A leucine on a helix of the target lies at the heart of this site, where the binding loops of a starting nanobody (VHH) converge on it. The target is a MarR family winged helix-turn-helix transcriptional regulator from an unclassified Arthrobacter.

Target sequence: MPTPEEIALPVSSGDLISALGRLQAAEQRLAAALLRYMRLNQSDMRALNYLIECGNQGLVATPGAIAAHLHISTASTTKLLDRLQRAGHITRQAHPSDRRALAIAITPETHQAALRSVSSQQARRCRVAARLTPAERQAVMRFLDDMASEVEASESEPGGGET

Starting nanobody: QVQLVESGGRLVQTGGSLRLSCAASGDTFSTSVMGWFRQAPGKEREFVAAIVRNEGVTYYADSVAGRFTISRDNAKNTVALQMNSLKPEDTAIYYCAAGSLNLLPGMFRYWGQGTQVTVSS

That leucine is L115. Numbering runs sequentially along each chain, not by an antibody scheme, and every substitution is made in the nanobody. All structures and effects on binding are computed, not measured. Each trial modifies the current lead, the best design so far.

What happens when V57G and F108N are made together? V57 in CDR2 rests against target H111, while F108 in CDR3 covers target V118 and Q122 and hydrogen-bonds to Q122 through its backbone. Predicted affinity is far lower, so the starting design remains the current lead. The variant cannot be placed reliably on the target. Lost hydrophobic packing is a likely cause, though neither substitution can be blamed alone.

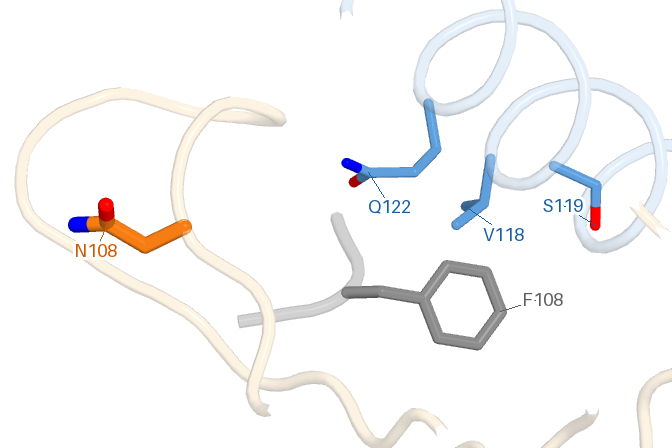
F108N is laid onto the earlier design's pose by V118, S119 and Q122, with the old side chain gray, the new one orange and target residues blue. The close-ups each come from a single predicted structure, whose polar contacts are dashed; the text goes by what most predictions agree on, which may be fewer bonds.

What does R53K do in CDR2? The arginine has no consistent contact with the target. Predicted affinity is about the same, and R53 stays. The lysine reaches target N56, but this contact apparently adds little.

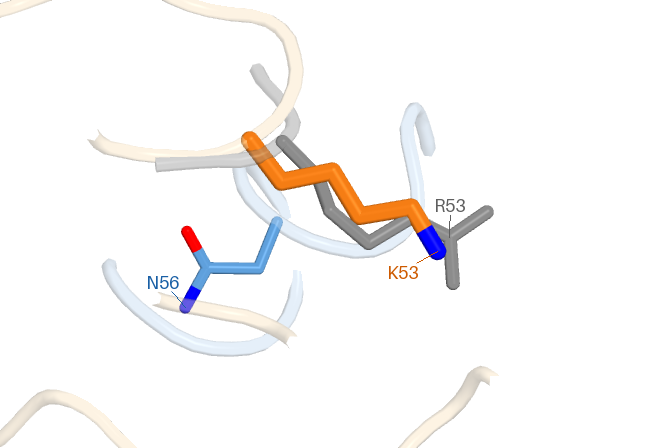
R53K is shown beside target N56.

How does S32D fare in CDR1? The serine touches target N56 and forms a hydrogen bond with it. Predicted affinity hardly moves, and the substitution is not kept. Aspartate still touches N56 without the bond, which suggests that the serine's bond is worth little.

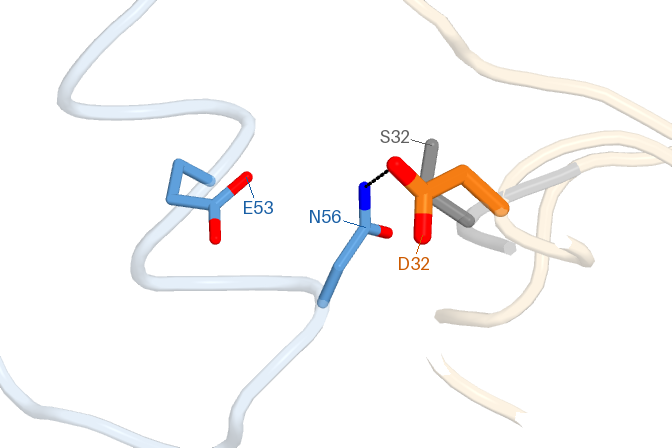
S32D appears with target E53 and N56.

What about S32G together with L104V? S32 bonds to target N56, and L104 in CDR3 lies against target A31 and L34. Predicted affinity is higher, and the pair enters the current lead. V104 keeps both contacts and adds target M45. G32 only grazes N56, but binder F29 now makes a backbone hydrogen bond to N56 and touches target Q57, and binder R53 also meets N56. Removing the serine side chain may let CDR1 settle differently, although this trial does not separate the substitutions.

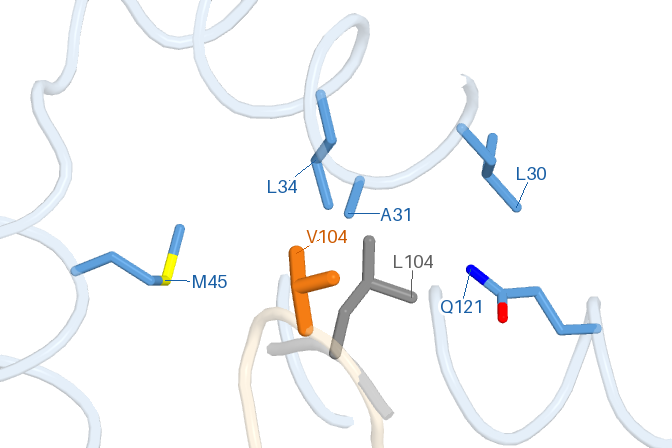
L104V sits among target L30, A31, L34, M45 and Q121.

What comes of A50Y and T58Y, both in CDR2? A50 touches target L115, and the backbone of T58 bonds to target Q112. The result is a far lower predicted affinity, and both are dropped. No dependable binding arrangement emerges. A tyrosine ring may not fit where alanine meets L115, but T58Y could also contribute.

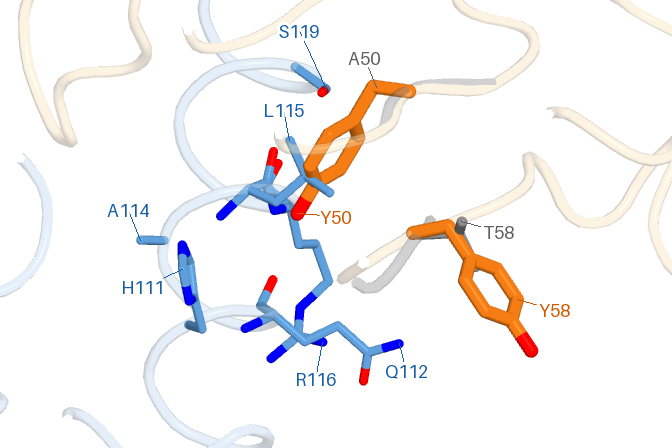
A50Y and T58Y are laid onto the earlier design's pose near target H111, Q112, L115 and R116.

How does the design respond to F29Y with N102P? F29 contacts target Q57 and bonds through its backbone to N56, while N102 in CDR3 touches target N49. Predicted affinity is much lower, and the current lead stands. Y29 keeps Q57 but loses the bond, and P102 only brushes target N49 and V118. Proline restricts the backbone and might distort CDR3, though the tyrosine may share the blame.

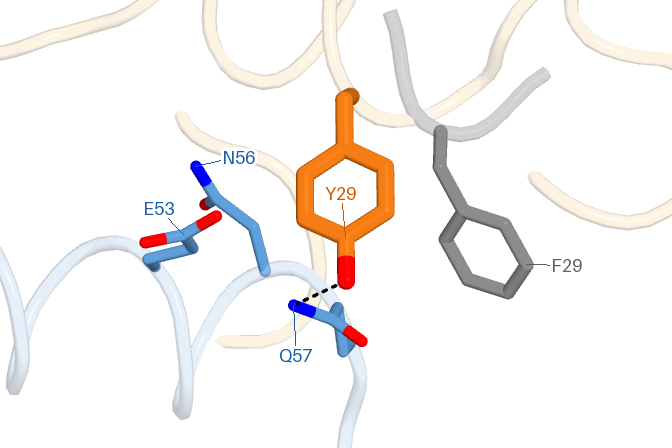
F29Y is drawn with target E53, N56 and Q57.

What if V104L restores the original leucine? V104 nestles against target A31, L34 and M45. There is no real change in predicted affinity, so valine stays. The leucine makes only a glancing contact with L34, while binder R53 gains a hydrogen bond to the backbone of target N56. Since the reversal is tolerated, the earlier gain probably owes more to S32G.

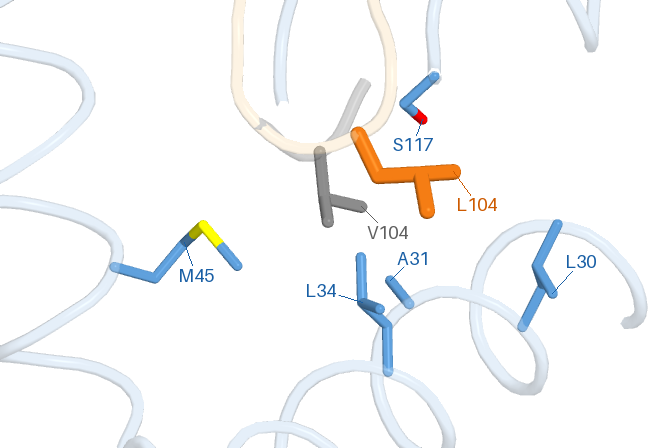
V104L is seen near target L30, A31, L34, M45 and S117.

What effect does P105G have in CDR3? The proline makes no lasting contact with the target. Predicted affinity comes out higher, and G105 joins the current lead. The glycine scarcely meets target V118 and Q121, but its neighbor V104 now reaches target L35. Binder F29, R53 and L103 lose their packing against target Q57, N56 and A114, respectively. A freer backbone plausibly lets the loop seat better, which would explain how a residue with almost no contact can matter.

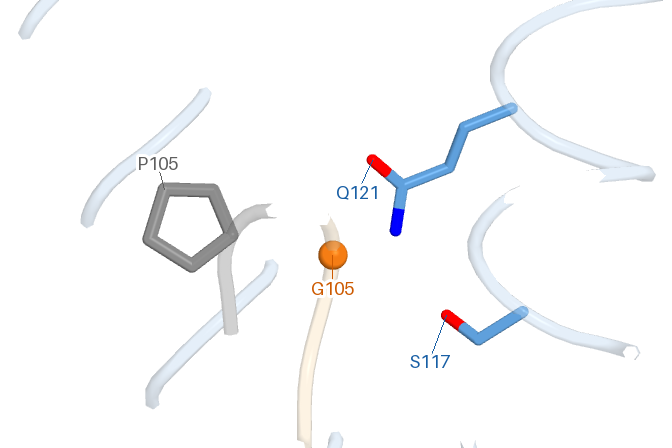
P105G is shown with target S117 and Q121.

What does F29S change? At this point, F29 engages the target only through its backbone bond to N56. Predicted affinity holds level, and the current lead is unchanged. Serine makes the same bond, so the aromatic ring appears dispensable.

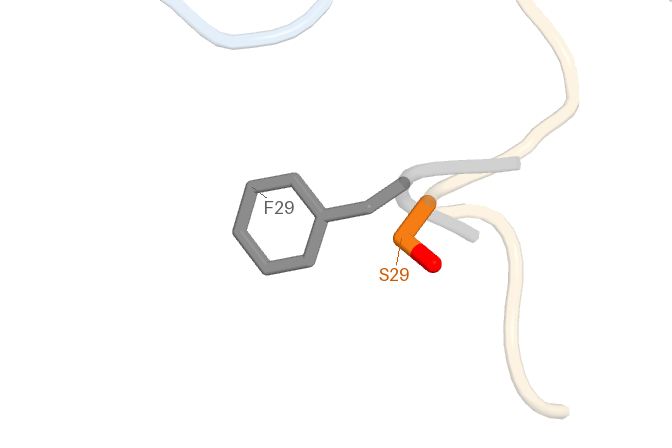
F29S is shown with no target residue close enough to draw.

How does S100N play out in CDR3? The serine only skims target V118. The variant has about the same predicted affinity and is not adopted. Asparagine skims V118 too, so this exchange of small polar residues probably leaves the interface much as it was.

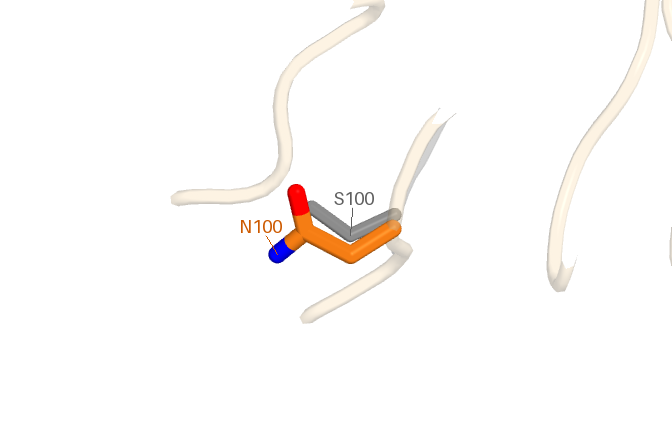
S100N appears without target residues, as none is near enough.

What happens when F29S is paired with M107F? F29 has its backbone bond to target N56, and M107 in CDR3 leans on target R125. Predicted affinity is higher, and both substitutions are carried forward. S29 keeps the bond, F107 lies against R125, and the backbone of binder V104 gains a bond to target S117. Because F29S alone made no difference, M107F is the likely source of the gain. A flat aromatic ring can stack against arginine, perhaps steadying the loop.

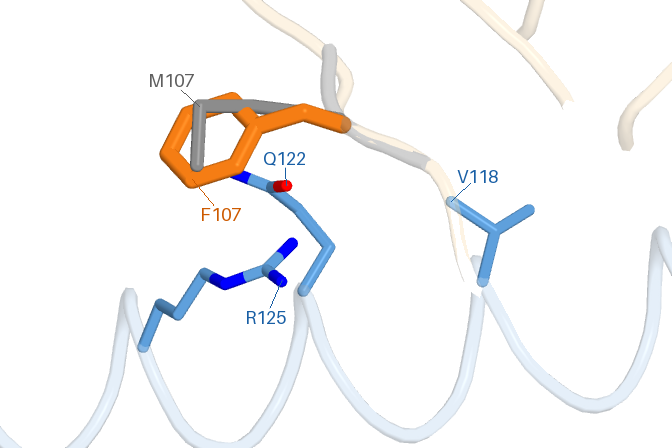
M107F is drawn beside target V118, Q122 and R125.

What follows from Y59F with F107L? Y59 in CDR2 spans target L115, R116 and S119, and F107 rests on target R125. This pair gives a far lower predicted affinity and is discarded. F59 keeps the tyrosine's contacts, but L107 hardly reaches target V118, Q122 or R125. Contacts elsewhere come and go, and the bond from binder V104 to target S117 is among the losses. Poorer packing on R125, which methionine and phenylalanine both provide, is a plausible cause, although the missing tyrosine hydroxyl may also count.

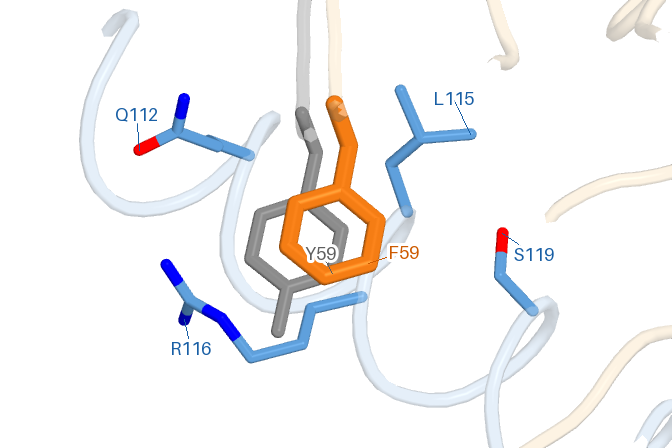
Y59F is shown against target Q112, L115, R116 and S119.

Where do S29R and S100A take the design? S29 bonds to target N56 through its backbone, and S100 lightly touches target V118. Predicted affinity is lower, so neither is kept. Both new residues behave like the old ones, leaving the result unexplained locally. Despite some added packing elsewhere, the backbone bonds from binder V104 to target S117 and from binder G106 to target R125 disappear, which may reflect a shift in CDR3.

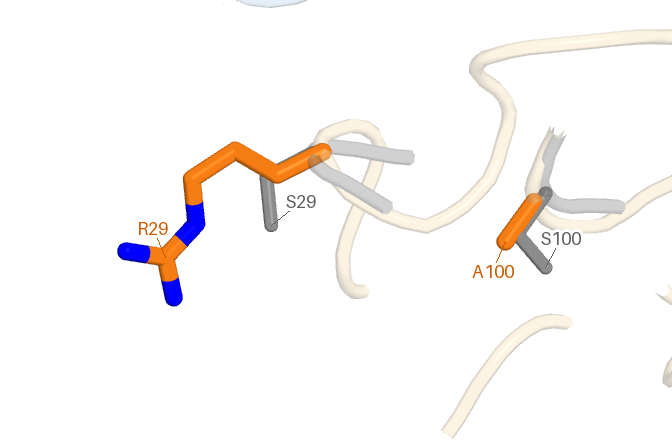
S29R and S100A are shown with no target residue within drawing range.

What does the charge reversal E55R do in CDR2? The glutamate sits against target G55 and H111. Predicted affinity is essentially unchanged, and E55 remains. The arginine instead hydrogen-bonds to the backbone of target I106, and binder A50 touches target L115. The contacts seem to trade evenly, with no clear preference for either charge.

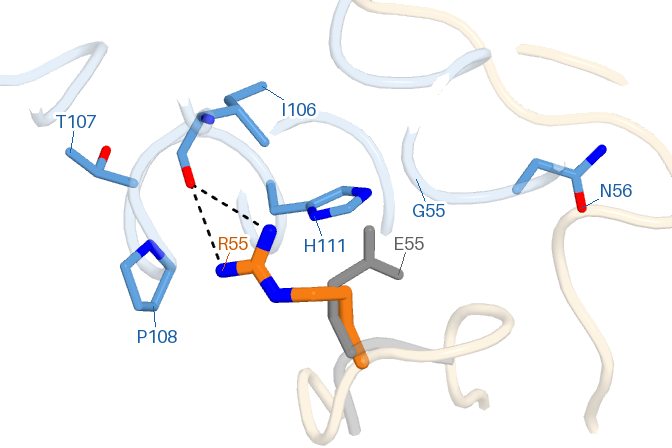
E55R appears near target G55, N56, I106, P108 and H111.

How does T58L fare? T58 holds target Q112 through a backbone hydrogen bond. With leucine, predicted affinity is lower, and threonine is retained. The Q112 bond survives and some new packing appears elsewhere, but binder V57 leaves target P108, and the CDR3 backbone bonds to target S117 and R125 are lost. Threonine favors an extended strand, so it may help position the binding surface indirectly.

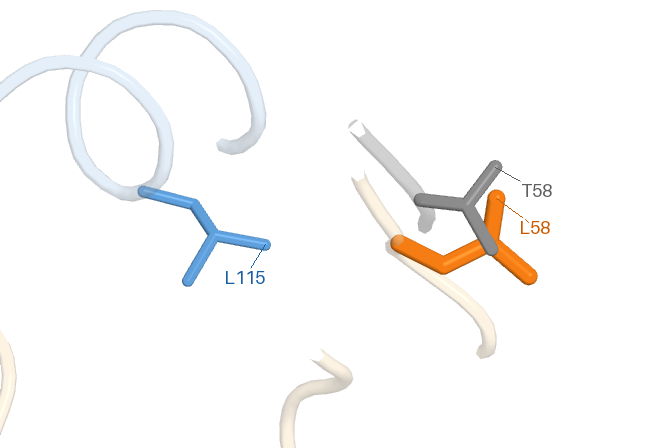
T58L is drawn with target L115.

What if S29G removes that side chain altogether? The serine's link to the target is its backbone bond to N56. Predicted affinity stays about where it was, and the current lead keeps S29. Glycine preserves the bond, and binder R53 touches N56 again. The main chain appears to do the work at position 29.

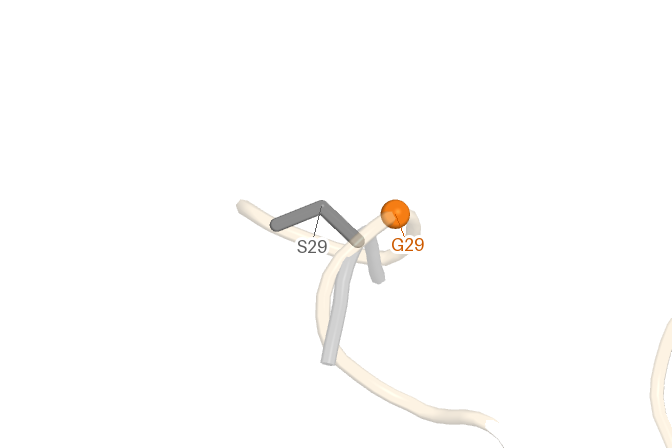
S29G is shown with no target residue near enough to include.

What results from combining Y59F with S100M? Y59 lies across target L115, R116 and S119, while S100 just reaches target V118. Predicted affinity is lower, and the pair is set aside. F59 loses S119, and M100 makes only faint contact with target E53 and N56. Binder V104 loses its backbone bonds to target S117 and Q121, and binder E55 leaves target G55. The longer methionine may displace CDR3, but Y59F is present in both this setback and an earlier one, so it remains a suspect.

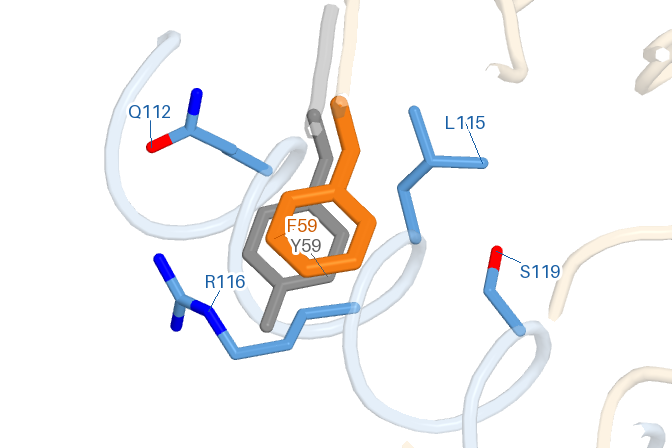
Y59F is seen alongside target Q112, L115, R116 and S119.

How do G32N and G106N affect the design? Both glycines form backbone hydrogen bonds, G32 to target N56 and G106 in CDR3 to target R125. Predicted affinity is much lower, and the glycines stay. N32 touches and bonds to N56, as the original serine did, while N106 loses the R125 bond and merely grazes target V118. Binder V52, E55 and L101 lose contact with target H111, G55 and V118, respectively. One or both loops may rely on glycine's small size or backbone freedom.

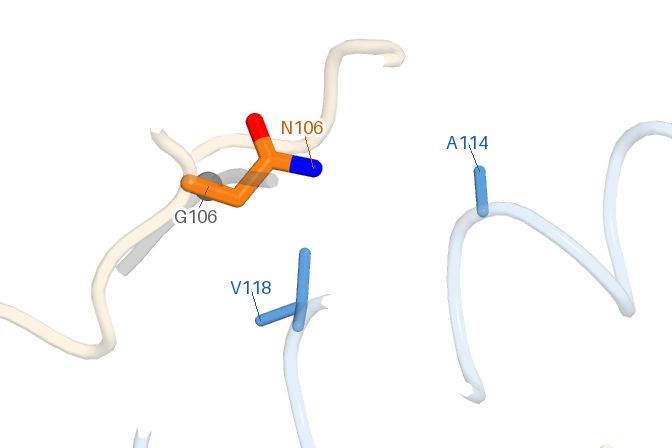
G106N is shown near target A114 and V118.

The best design overall carries F29S, S32G, L104V, P105G and M107F. Its predicted affinity is far higher than that of the starting nanobody, and its interface is modelled with confidence.

Final sequence: QVQLVESGGRLVQTGGSLRLSCAASGDTSSTGVMGWFRQAPGKEREFVAAIVRNEGVTYYADSVAGRFTISRDNAKNTVALQMNSLKPEDTAIYYCAAGSLNLVGGFFRYWGQGTQVTVSS

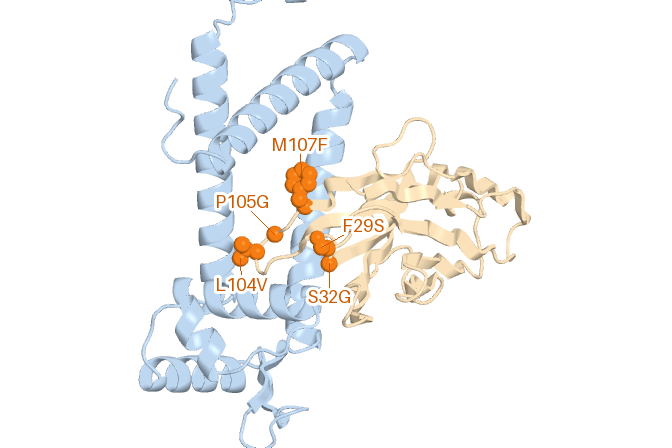
The whole final complex shows the target in pale blue and the binder in pale orange, with side chains that differ from the start as orange spheres.

What does this target want from a binder? The predictions favor a hydrophobic CDR3 laid against its helices. Binder L101 covers target A114, L115 and V118; binder L103 meets target M38, M45 and L48; and binder V104, for which leucine also served, faces target A31, L34 and L35. Aromatic rings at binder positions 107 and 108 suit target R125 and the V118 and Q122 patch. Binder V33, V52 and Y59 gather around target L115, V57 lies by target H111, and framework F37 and W111 flank target Q122, though several of these were never varied.

The predictions also favor loops that can bring their backbones close, with glycine at binder positions 32, 105 and 106 and main-chain hydrogen bonds to target N56, S117, Q121 and R125. Threonine is preferred to leucine at 58, a small polar residue serves at 100, and positions 29, 53 and 55 tolerate the single substitutions tried. The changes to avoid, each seen only as part of a pair, are tyrosine at 50 or 58, proline at 102, asparagine in place of the loop glycines, and loss of the valine at 57, the hydroxyl at 59 or the rings at 107 and 108.